Engineer: The target is a TlpA family protein disulfide reductase from Rhodanobacter.

Target sequence: MTNRTGSGWLNGTQWSDRPRDVALMKCRVRWLVGMAVLLGVSMGNAFASETKVDLSVRTSGGHVFKVDAQRGHWIIINYWATWCEACRDEMPMLAAFAASHPSVRMIGLTYENIAPAALRQFLAAHPTGYPVARVSEDKLPRALKPTYFGIHALPLTYVITPDGVVAKRWVGELDRTKLQALVGKRHN

Starting minibinder: MAEGLSEEQAKEFRERFKKFLADSGIDDLFKADGKKKLSVIFEDDNGNPFRLKFTMKELRDLLKQ

Predicted complex (target, then binder):
């Protein structure tokens, strides 16, 4: 009899084989998690006047790229994958843009399950001139999340202001003219 | 074209991709060069994954349905 203390799916799941039921532990954890969330929200709200994104990743070159260290510069975050044809098609243009716009800070975030050595080998054949880092979604701030509603579209480009705020998002292959327009263009 | 999707999966894709665009604040997809491309991993309501490739024109036409 697996349900002397209650139905197994009463709170989404239960596999309790002990008198100290997981349901009781889940209730206590819910209280503690609730308090932790309130404390975390309170501390986060103390600085919520600015919606600044932050990300710290280790690049394939072995250095750490920090988004908050790029303040004062426009930042381009390009989500891509080695299997993505549209991503590969735009890489020469992105590399050229990076070379001609040194005041713009760029990073490629490789959103795929790829070994570090395989990524380095790919980049040796496809040089970018800007840093590239592997990333998993659980390490990303919500403002930079690349997957919504079961949709994971590539390439995906985030444009971040010098103040650290997401200014624009773009899905799909870019050309230079469009990329120039996305990055705080100087206008007539 | 959403090749490999049933009519129901294509409907799910359209609805979810529109939500993706709205939540992401991407409102100028319709101004993109129609020859430009993207790749999409789409997970239907049953958790089945699909890898799709579109030109921007194909995607816009699909989303108008």
């Amino acid at each position: 009899m697996t349900n002397r203390t209650g139905s197994g799916w009463l709170n989404g799941t239960q596999w309790s084989d002990r008198p100290r039921d997981v349901a009781l532990m889940k209730c206590r954890v819910r209280w503690l998690v609730g308090m932790a969330v309130l404390l975390g929200v309170s501390m986060g709200n103390a600085f919520a006047s600015e919606t600044k994104v932050d990300l710290s990743v280790r690049t394939s070159g072995g250095h750490v790229f920090k988004v908050d260290a790029q303040r004062g510069h426009w930042i381009i975050i390009n989500y891509w994958a080695t299997w993505c044809e549209a991503c590969r098609d735009e890489m020469p243009m992105l590399a050229a843009f990076a070379a001609s716009h040194p005041s713009v800070r760029m990073i490629g975030l490789t959103y795929e399950n790829i070994a570090p050595a395989a990524l380095r080998q790919f980049l040796a054949a496809h040089p970018t001139g800007y840093p590239v880092a592997r990333v998993s979604e659980d390490k990303l701030p919500r403002a930079l999340k690349p997957t919504y509603f079961g949709i994971h579209a590539l390439p995906l480009t985030y444009v971040i202001t010098p103040d650290g705020v997401v200014a624009k998002r773009w899905v799909g292959e870019l050309d230079r003219t469009k990329l120039q327009a996305l990055v705080g263009k100087r206008h007539n | 074209m959403a090749e490999g999707l049933s009519e129901e999966q294509a409907k799910e894709f359209r609805e979810r991709f529109k939500k993706f665009l709205a939540d992401s604040g991407i409102d100028d997809l319709f101004k993109a060069d129609g020859k430009k491309k993207l790749s999409v991993i789409f997970e239907d309501d049953n958790g089945n994954p699909f890898r799709l490739k579109f030109t921007m024109k194909e995607l816009r036409d699909l989303l108008k349905q």

Analyst: All structures and binding changes here come from computer predictions, not laboratory measurements.

Engineer: What happens with Phe17Gln? This phenylalanine, in the binder's first helix, rests against target Ile151.

Analyst: Predicted affinity is lower. The binder shifts, Gln17 meets target Val41 instead, and binder Phe13 and Arg16 also leave Ile151. A polar amide is probably a poor partner for that hydrophobic side chain.

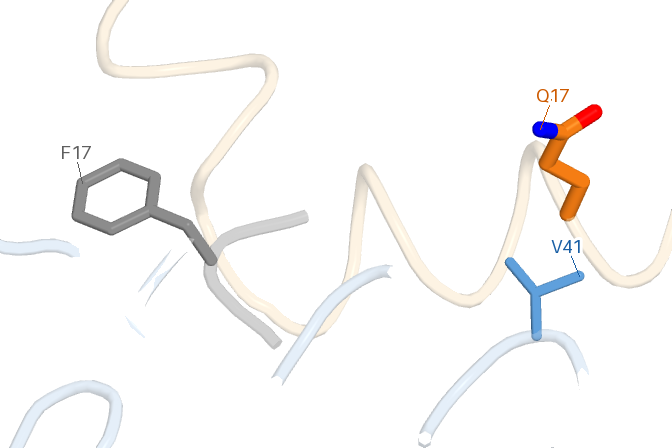
Phe17Gln near target Val41, with the old side chain gray, the new one orange and target residues blue. Only one of the repeated predictions is pictured each time, with dashes for its possible hydrogen bonds; the text counts only contacts that most of the models share.

Engineer: And Ala32Leu + Lys36Arg? In the binder's loop, Ala32 touches target Trp170, while Lys36 lies along target Glu173 and Asp175.

Analyst: This candidate scores below the starting design. Leu32 only grazes target Glu173 and Lys178, Arg36 keeps just Glu173, and binder Lys37 loses its backbone pairing with Glu173. The bulkier loop may fit poorly, though neither substitution can be singled out.

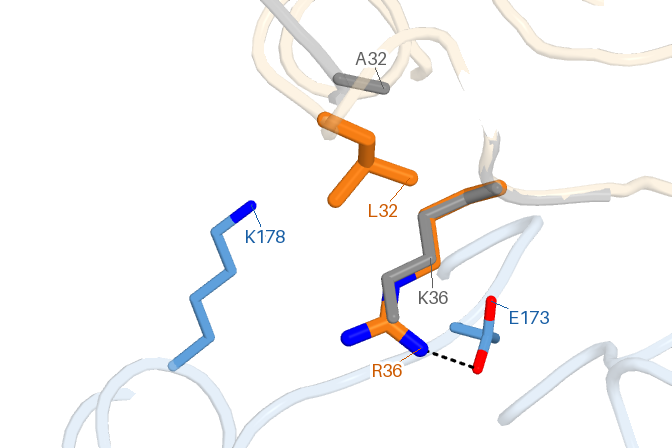
Ala32Leu + Lys36Arg with target Glu173 and Lys178.

Engineer: What about Lys36Leu, at that same position beside the target's Glu173 and Asp175?

Analyst: It is predicted to bind far worse. The binder moves, and Leu36 hardly reaches Glu173. Leucine is shorter and uncharged, which likely suits this acidic patch badly.

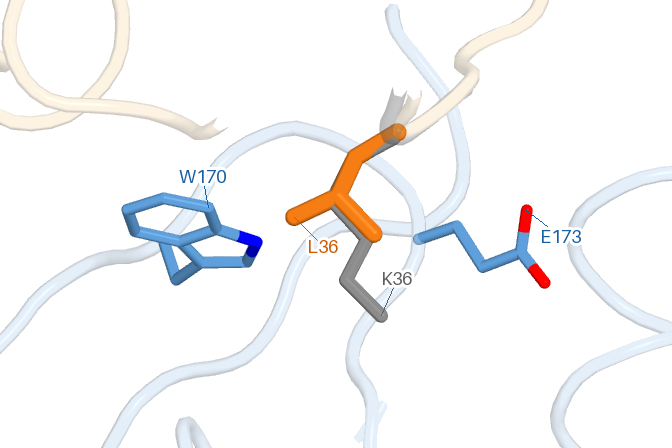
Lys36Leu with target Trp170 and Glu173.

Engineer: How does Arg16Trp + Ile26Tyr fare? Arg16, in the first helix, touches target Phe149 and Ile151, and Ile26, in the loop, touches target Arg169 and Val171.

Analyst: Predicted affinity is much lower. No reliable binding arrangement emerges, so contacts cannot explain it. Either large ring might crowd the interface.

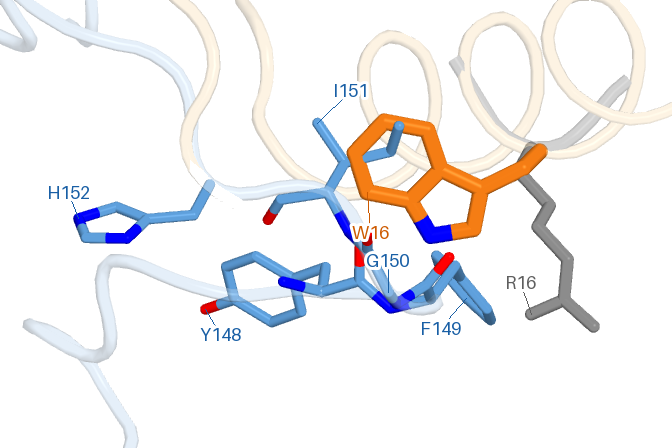
Arg16Trp, from Arg16Trp + Ile26Tyr, overlaid on the earlier pose beside target Tyr148 through His152.

Engineer: Take Ala32Glu + Phe42Leu. Ala32 sits against target Trp170, and Phe42, on the binder's first strand, against target Ile151.

Analyst: The pair scores far below the starting design. Glu32 keeps Trp170 and forms a salt bridge with target Lys178, but lies near the like charge of target Asp175. Leu42 has no stable contact, and binder Phe13 and Arg16 slip off Ile151. Repulsion, lost packing or both could be responsible.

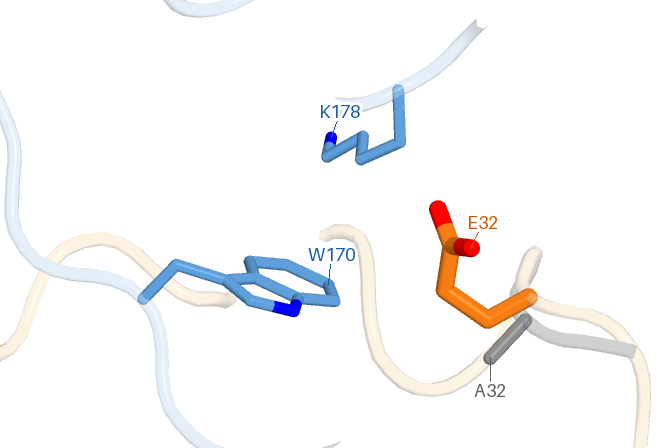
Ala32Glu, from Ala32Glu + Phe42Leu, with target Trp170 and Lys178.

Engineer: What does Lys36Ile do where the lysine lies along target Glu173 and Asp175?

Analyst: Predicted affinity falls sharply, and the binder has no dependable placement. As with leucine, a hydrophobic side chain seems a poor replacement for lysine beside these acids.

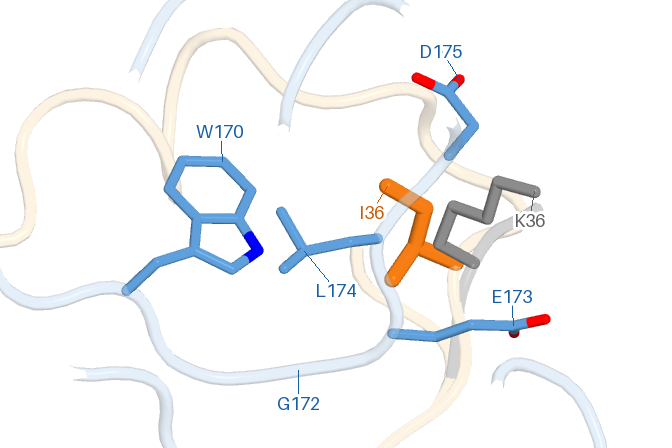
Lys36Ile overlaid on the earlier pose, near target Trp170, Glu173 and Asp175.

Engineer: And Ile41Phe + Lys53Gly? Ile41, on the first strand, touches target Trp83 and His152 and pairs backbones with His152. Lys53, on the second strand, forms a salt bridge with target Glu85.

Analyst: This scores about level with the starting design, which stays the best design so far. Phe41 keeps the same contacts. Gly53 gives up the bridge, while binder Lys36 gains one with target Asp175. Both substitutions may be tolerated, or their effects may cancel.

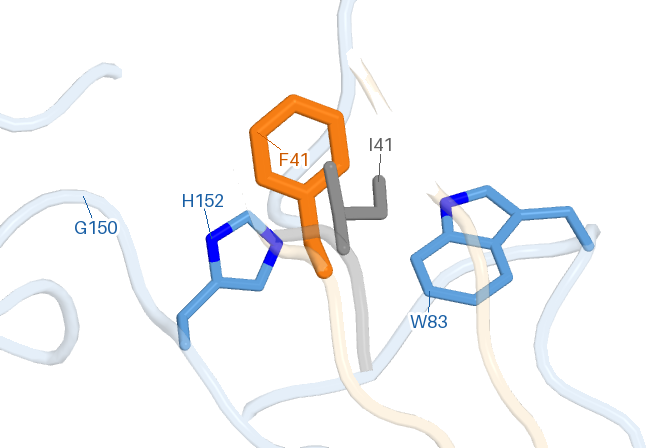
Ile41Phe, from Ile41Phe + Lys53Gly, with target Trp83, Gly150 and His152.

Engineer: What about Phe13Ile? That ring in the first helix leans on target Ile151.

Analyst: The candidate is predicted to bind worse. Ile13 makes no lasting contact, and binder Arg16 and Phe42 lose Ile151 as the pose changes. Being hydrophobic is apparently insufficient here, and the ring's reach probably matters.

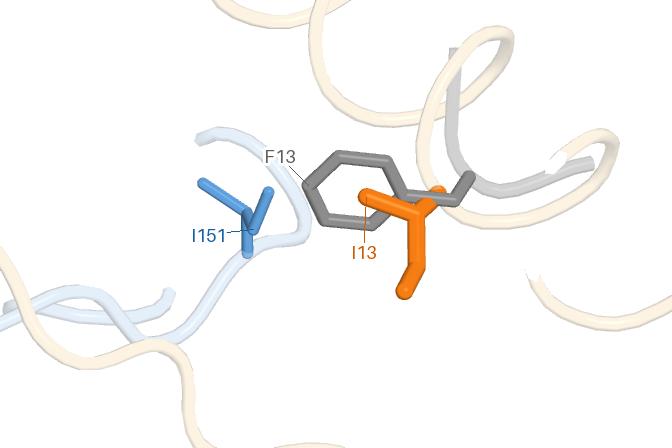
Phe13Ile with target Ile151.

Engineer: How about Lys37Tyr? On the first strand, Lys37 forms a salt bridge with target Glu85 and hydrogen bonds with target Glu173, including between their backbones.

Analyst: Its predicted affinity is lower. The binder shifts, and Tyr37 merely brushes target Ala86, Pro155, Gly172 and Glu173, with the bridge and hydrogen bonds gone. The ring may be too bulky to let the backbones pair.

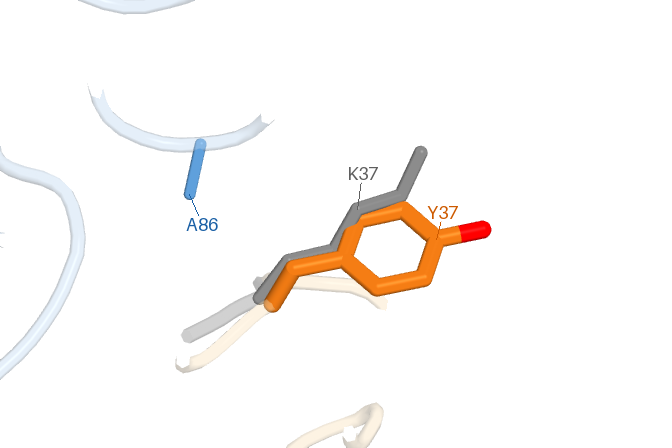
Lys37Tyr with target Ala86.

Engineer: What does Lys36Arg do by itself, next to target Glu173 and Asp175?

Analyst: It scores below the starting design. Arg36 keeps both neighbours and adds a salt bridge with Asp175, while binder Met56 loses target Gly172. The contacts don't clearly explain the decline, but positive charge alone does not seem to reproduce lysine's fit.

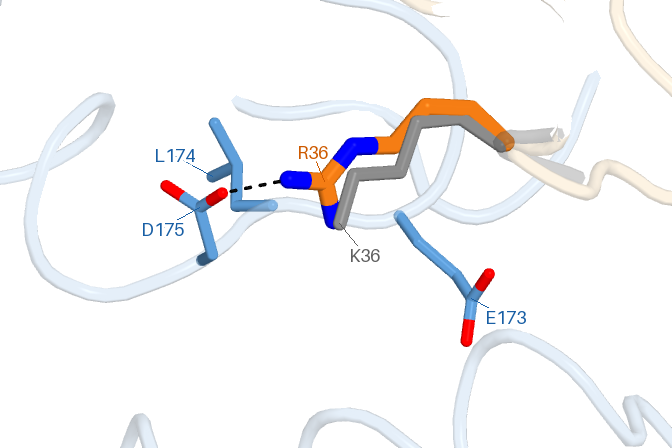
Lys36Arg with target Glu173, Leu174 and Asp175.

Engineer: Consider Phe20Glu + Ile26Val. Phe20, in the first helix, nestles among target Tyr148, Ile151, Ala153 and Val171. Ile26 touches target Arg169 and Val171.

Analyst: Together they are predicted to bind worse. The binder moves, leaving Glu20 against target Phe149 and Gly150, and Val26 against Tyr148. A charge likely suits the ring's hydrophobic site poorly, though the shorter valine may contribute.

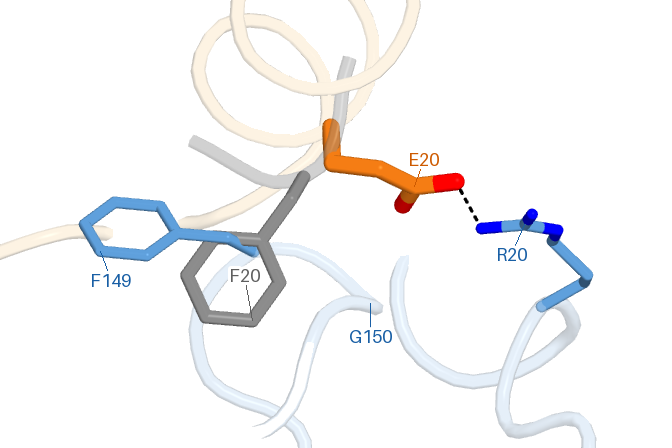
Phe20Glu, from Phe20Glu + Ile26Val, with target Arg20, Phe149 and Gly150.

Engineer: And Phe20Val, in that site formed by target Tyr148, Ile151, Ala153 and Val171?

Analyst: Predicted affinity is lower. Val20 touches Tyr148, Ile151 and target Phe149 but misses Ala153 and Val171, and binder Ser24 loses its hydrogen bond to target Arg169. Valine is probably too small to fill the space.

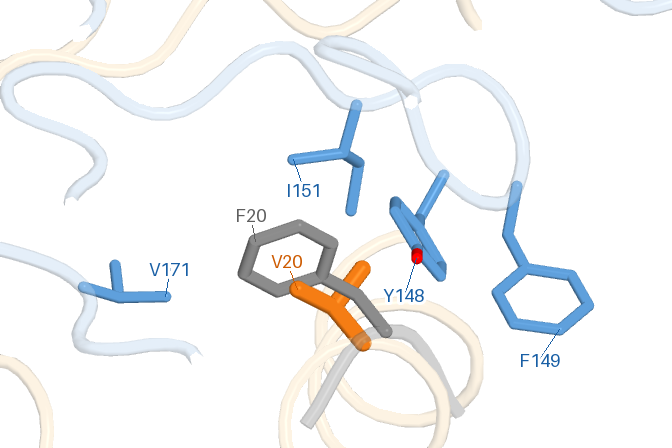
Phe20Val with target Tyr148, Phe149, Ile151 and Val171.

Engineer: What happens with Ile41Val, where the binder's strand meets target Trp83 and His152?

Analyst: It scores above the starting design and becomes the best design so far. Val41 keeps the packing and backbone pairing. The binder resettles so that its Asp27 pairs backbones with target Arg169, its Lys36 forms a salt bridge with target Asp175, and its Leu38 reaches target Val171. The gain may come from that repositioning, since the local contacts are unchanged.

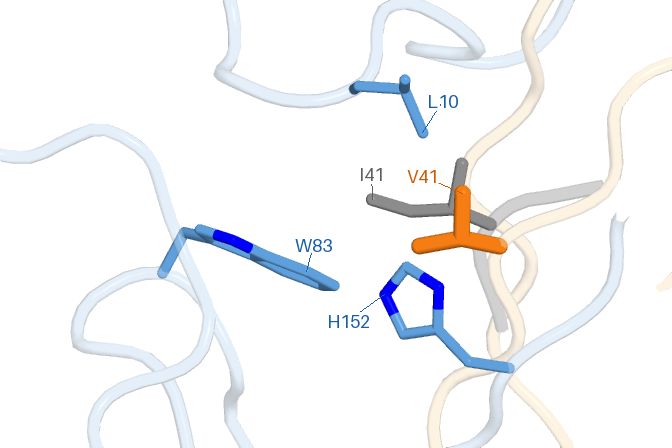
Ile41Val with target Leu10, Trp83 and His152.

Engineer: With Val41 carried forward, what about Phe20Tyr + Asp23Lys? In the first helix, Phe20 now touches target Tyr148, Ile151 and Ala153, and Asp23 touches target Tyr148 and Phe149.

Analyst: Predicted affinity is higher, making this the best design so far. Tyr20 keeps those neighbours and adds target His152, while Lys23 lies against the same rings as before. Binder Asp27 loses its backbone pairing with target Arg169. Tyrosine preserves the aromatic bulk and lysine's long chain may suit the rings, but their contributions cannot be separated.

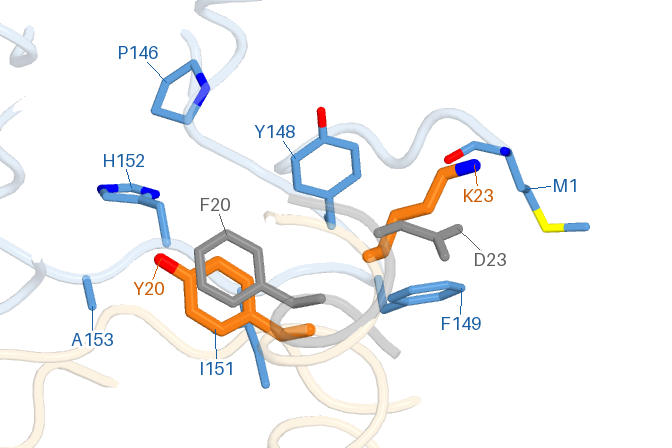
Phe20Tyr + Asp23Lys with target Tyr148, Phe149, Ile151, His152 and Ala153.

Engineer: On that design, how does Lys19Gln fare? Lys19, also in the first helix, lies against target Phe149.

Analyst: Predicted affinity is essentially unchanged, so Lys19 stays. Gln19 still touches Phe149 despite a shift in pose, suggesting that this contact does not require a charge.

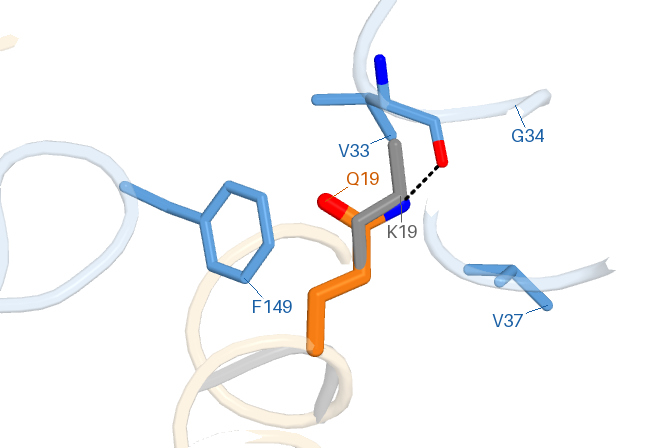
Lys19Gln with target Val33, Gly34, Val37 and Phe149.

Engineer: And Lys37Gln? In the best design so far, Lys37 hydrogen bonds with target Glu173 but no longer bridges to target Glu85.

Analyst: It scores about the same and is not kept. Gln37 preserves the hydrogen bonds, although binder Lys36 loses its salt bridge with target Asp175. Set beside tyrosine, this suggests that a flexible side chain allowing backbone pairing matters more than charge.

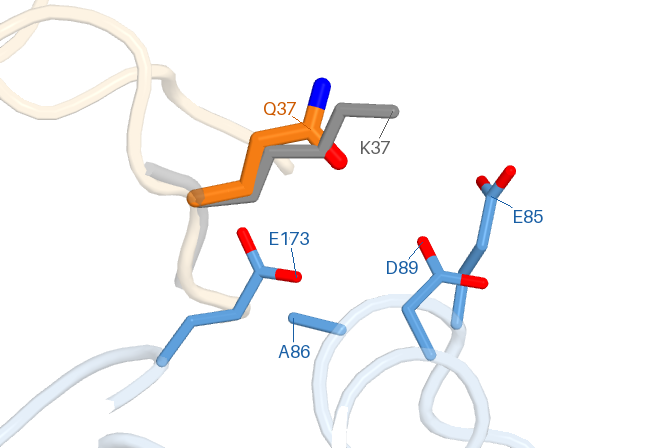
Lys37Gln with target Glu85, Ala86, Asp89 and Glu173.

Engineer: What about Val41Ala, where the valine touches target Trp83 and His152 and pairs with the His152 backbone?

Analyst: It is predicted to bind about equally well, so Val41 remains. Ala41 retains those contacts, and binder Ser39 gains target Cys84. Every residue tried here keeps the backbone pairing, which may be why the position accepts such different sizes.

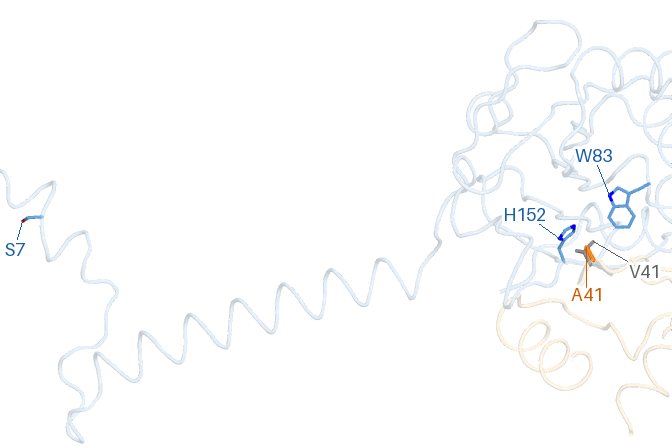
Val41Ala with target Ser7, Trp83 and His152.

Engineer: Which design comes out best overall?

Analyst: The one carrying Phe20Tyr + Asp23Lys + Ile41Val. It is predicted to bind better than the starting design, with a confidently modelled interface.

Final sequence: MAEGLSEEQAKEFRERFKKYLAKSGIDDLFKADGKKKLSVVFEDDNGNPFRLKFTMKELRDLLKQ

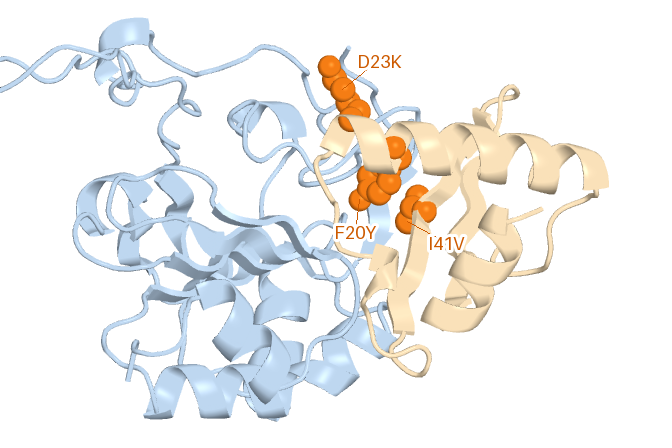
The final complex, with the target pale blue, the binder pale orange and the side chains that differ from the start as orange spheres.

Engineer: What does this target want from a binder?

Analyst: The predictions favor aromatic packing around target Ile151, supplied by binder Phe13, Phe17, Tyr20 and Phe42. Smaller or polar replacements there score lower, although position 42 changes only in a pair. Alongside, binder positions 19 and 23 lie against target Phe149, with lysine or glutamine serving at 19 and lysine accompanying Tyr20 at 23.

They also favor a strand whose backbone at binder positions 37, 39, 41 and 43 pairs with target Glu173, Leu154, His152 and Gly150, respectively. Lysine or glutamine suits 37, and valine or alanine suits 41. Beside target Glu173 and Asp175, binder position 36 does best with lysine, ahead of arginine.

The clearest things to avoid, by these predictions, are leucine or isoleucine at binder position 36, tyrosine at 37, and loss of the rings around target Ile151. Paired substitutions also hint at keeping binder Arg16, Ile26 and the small Ala32.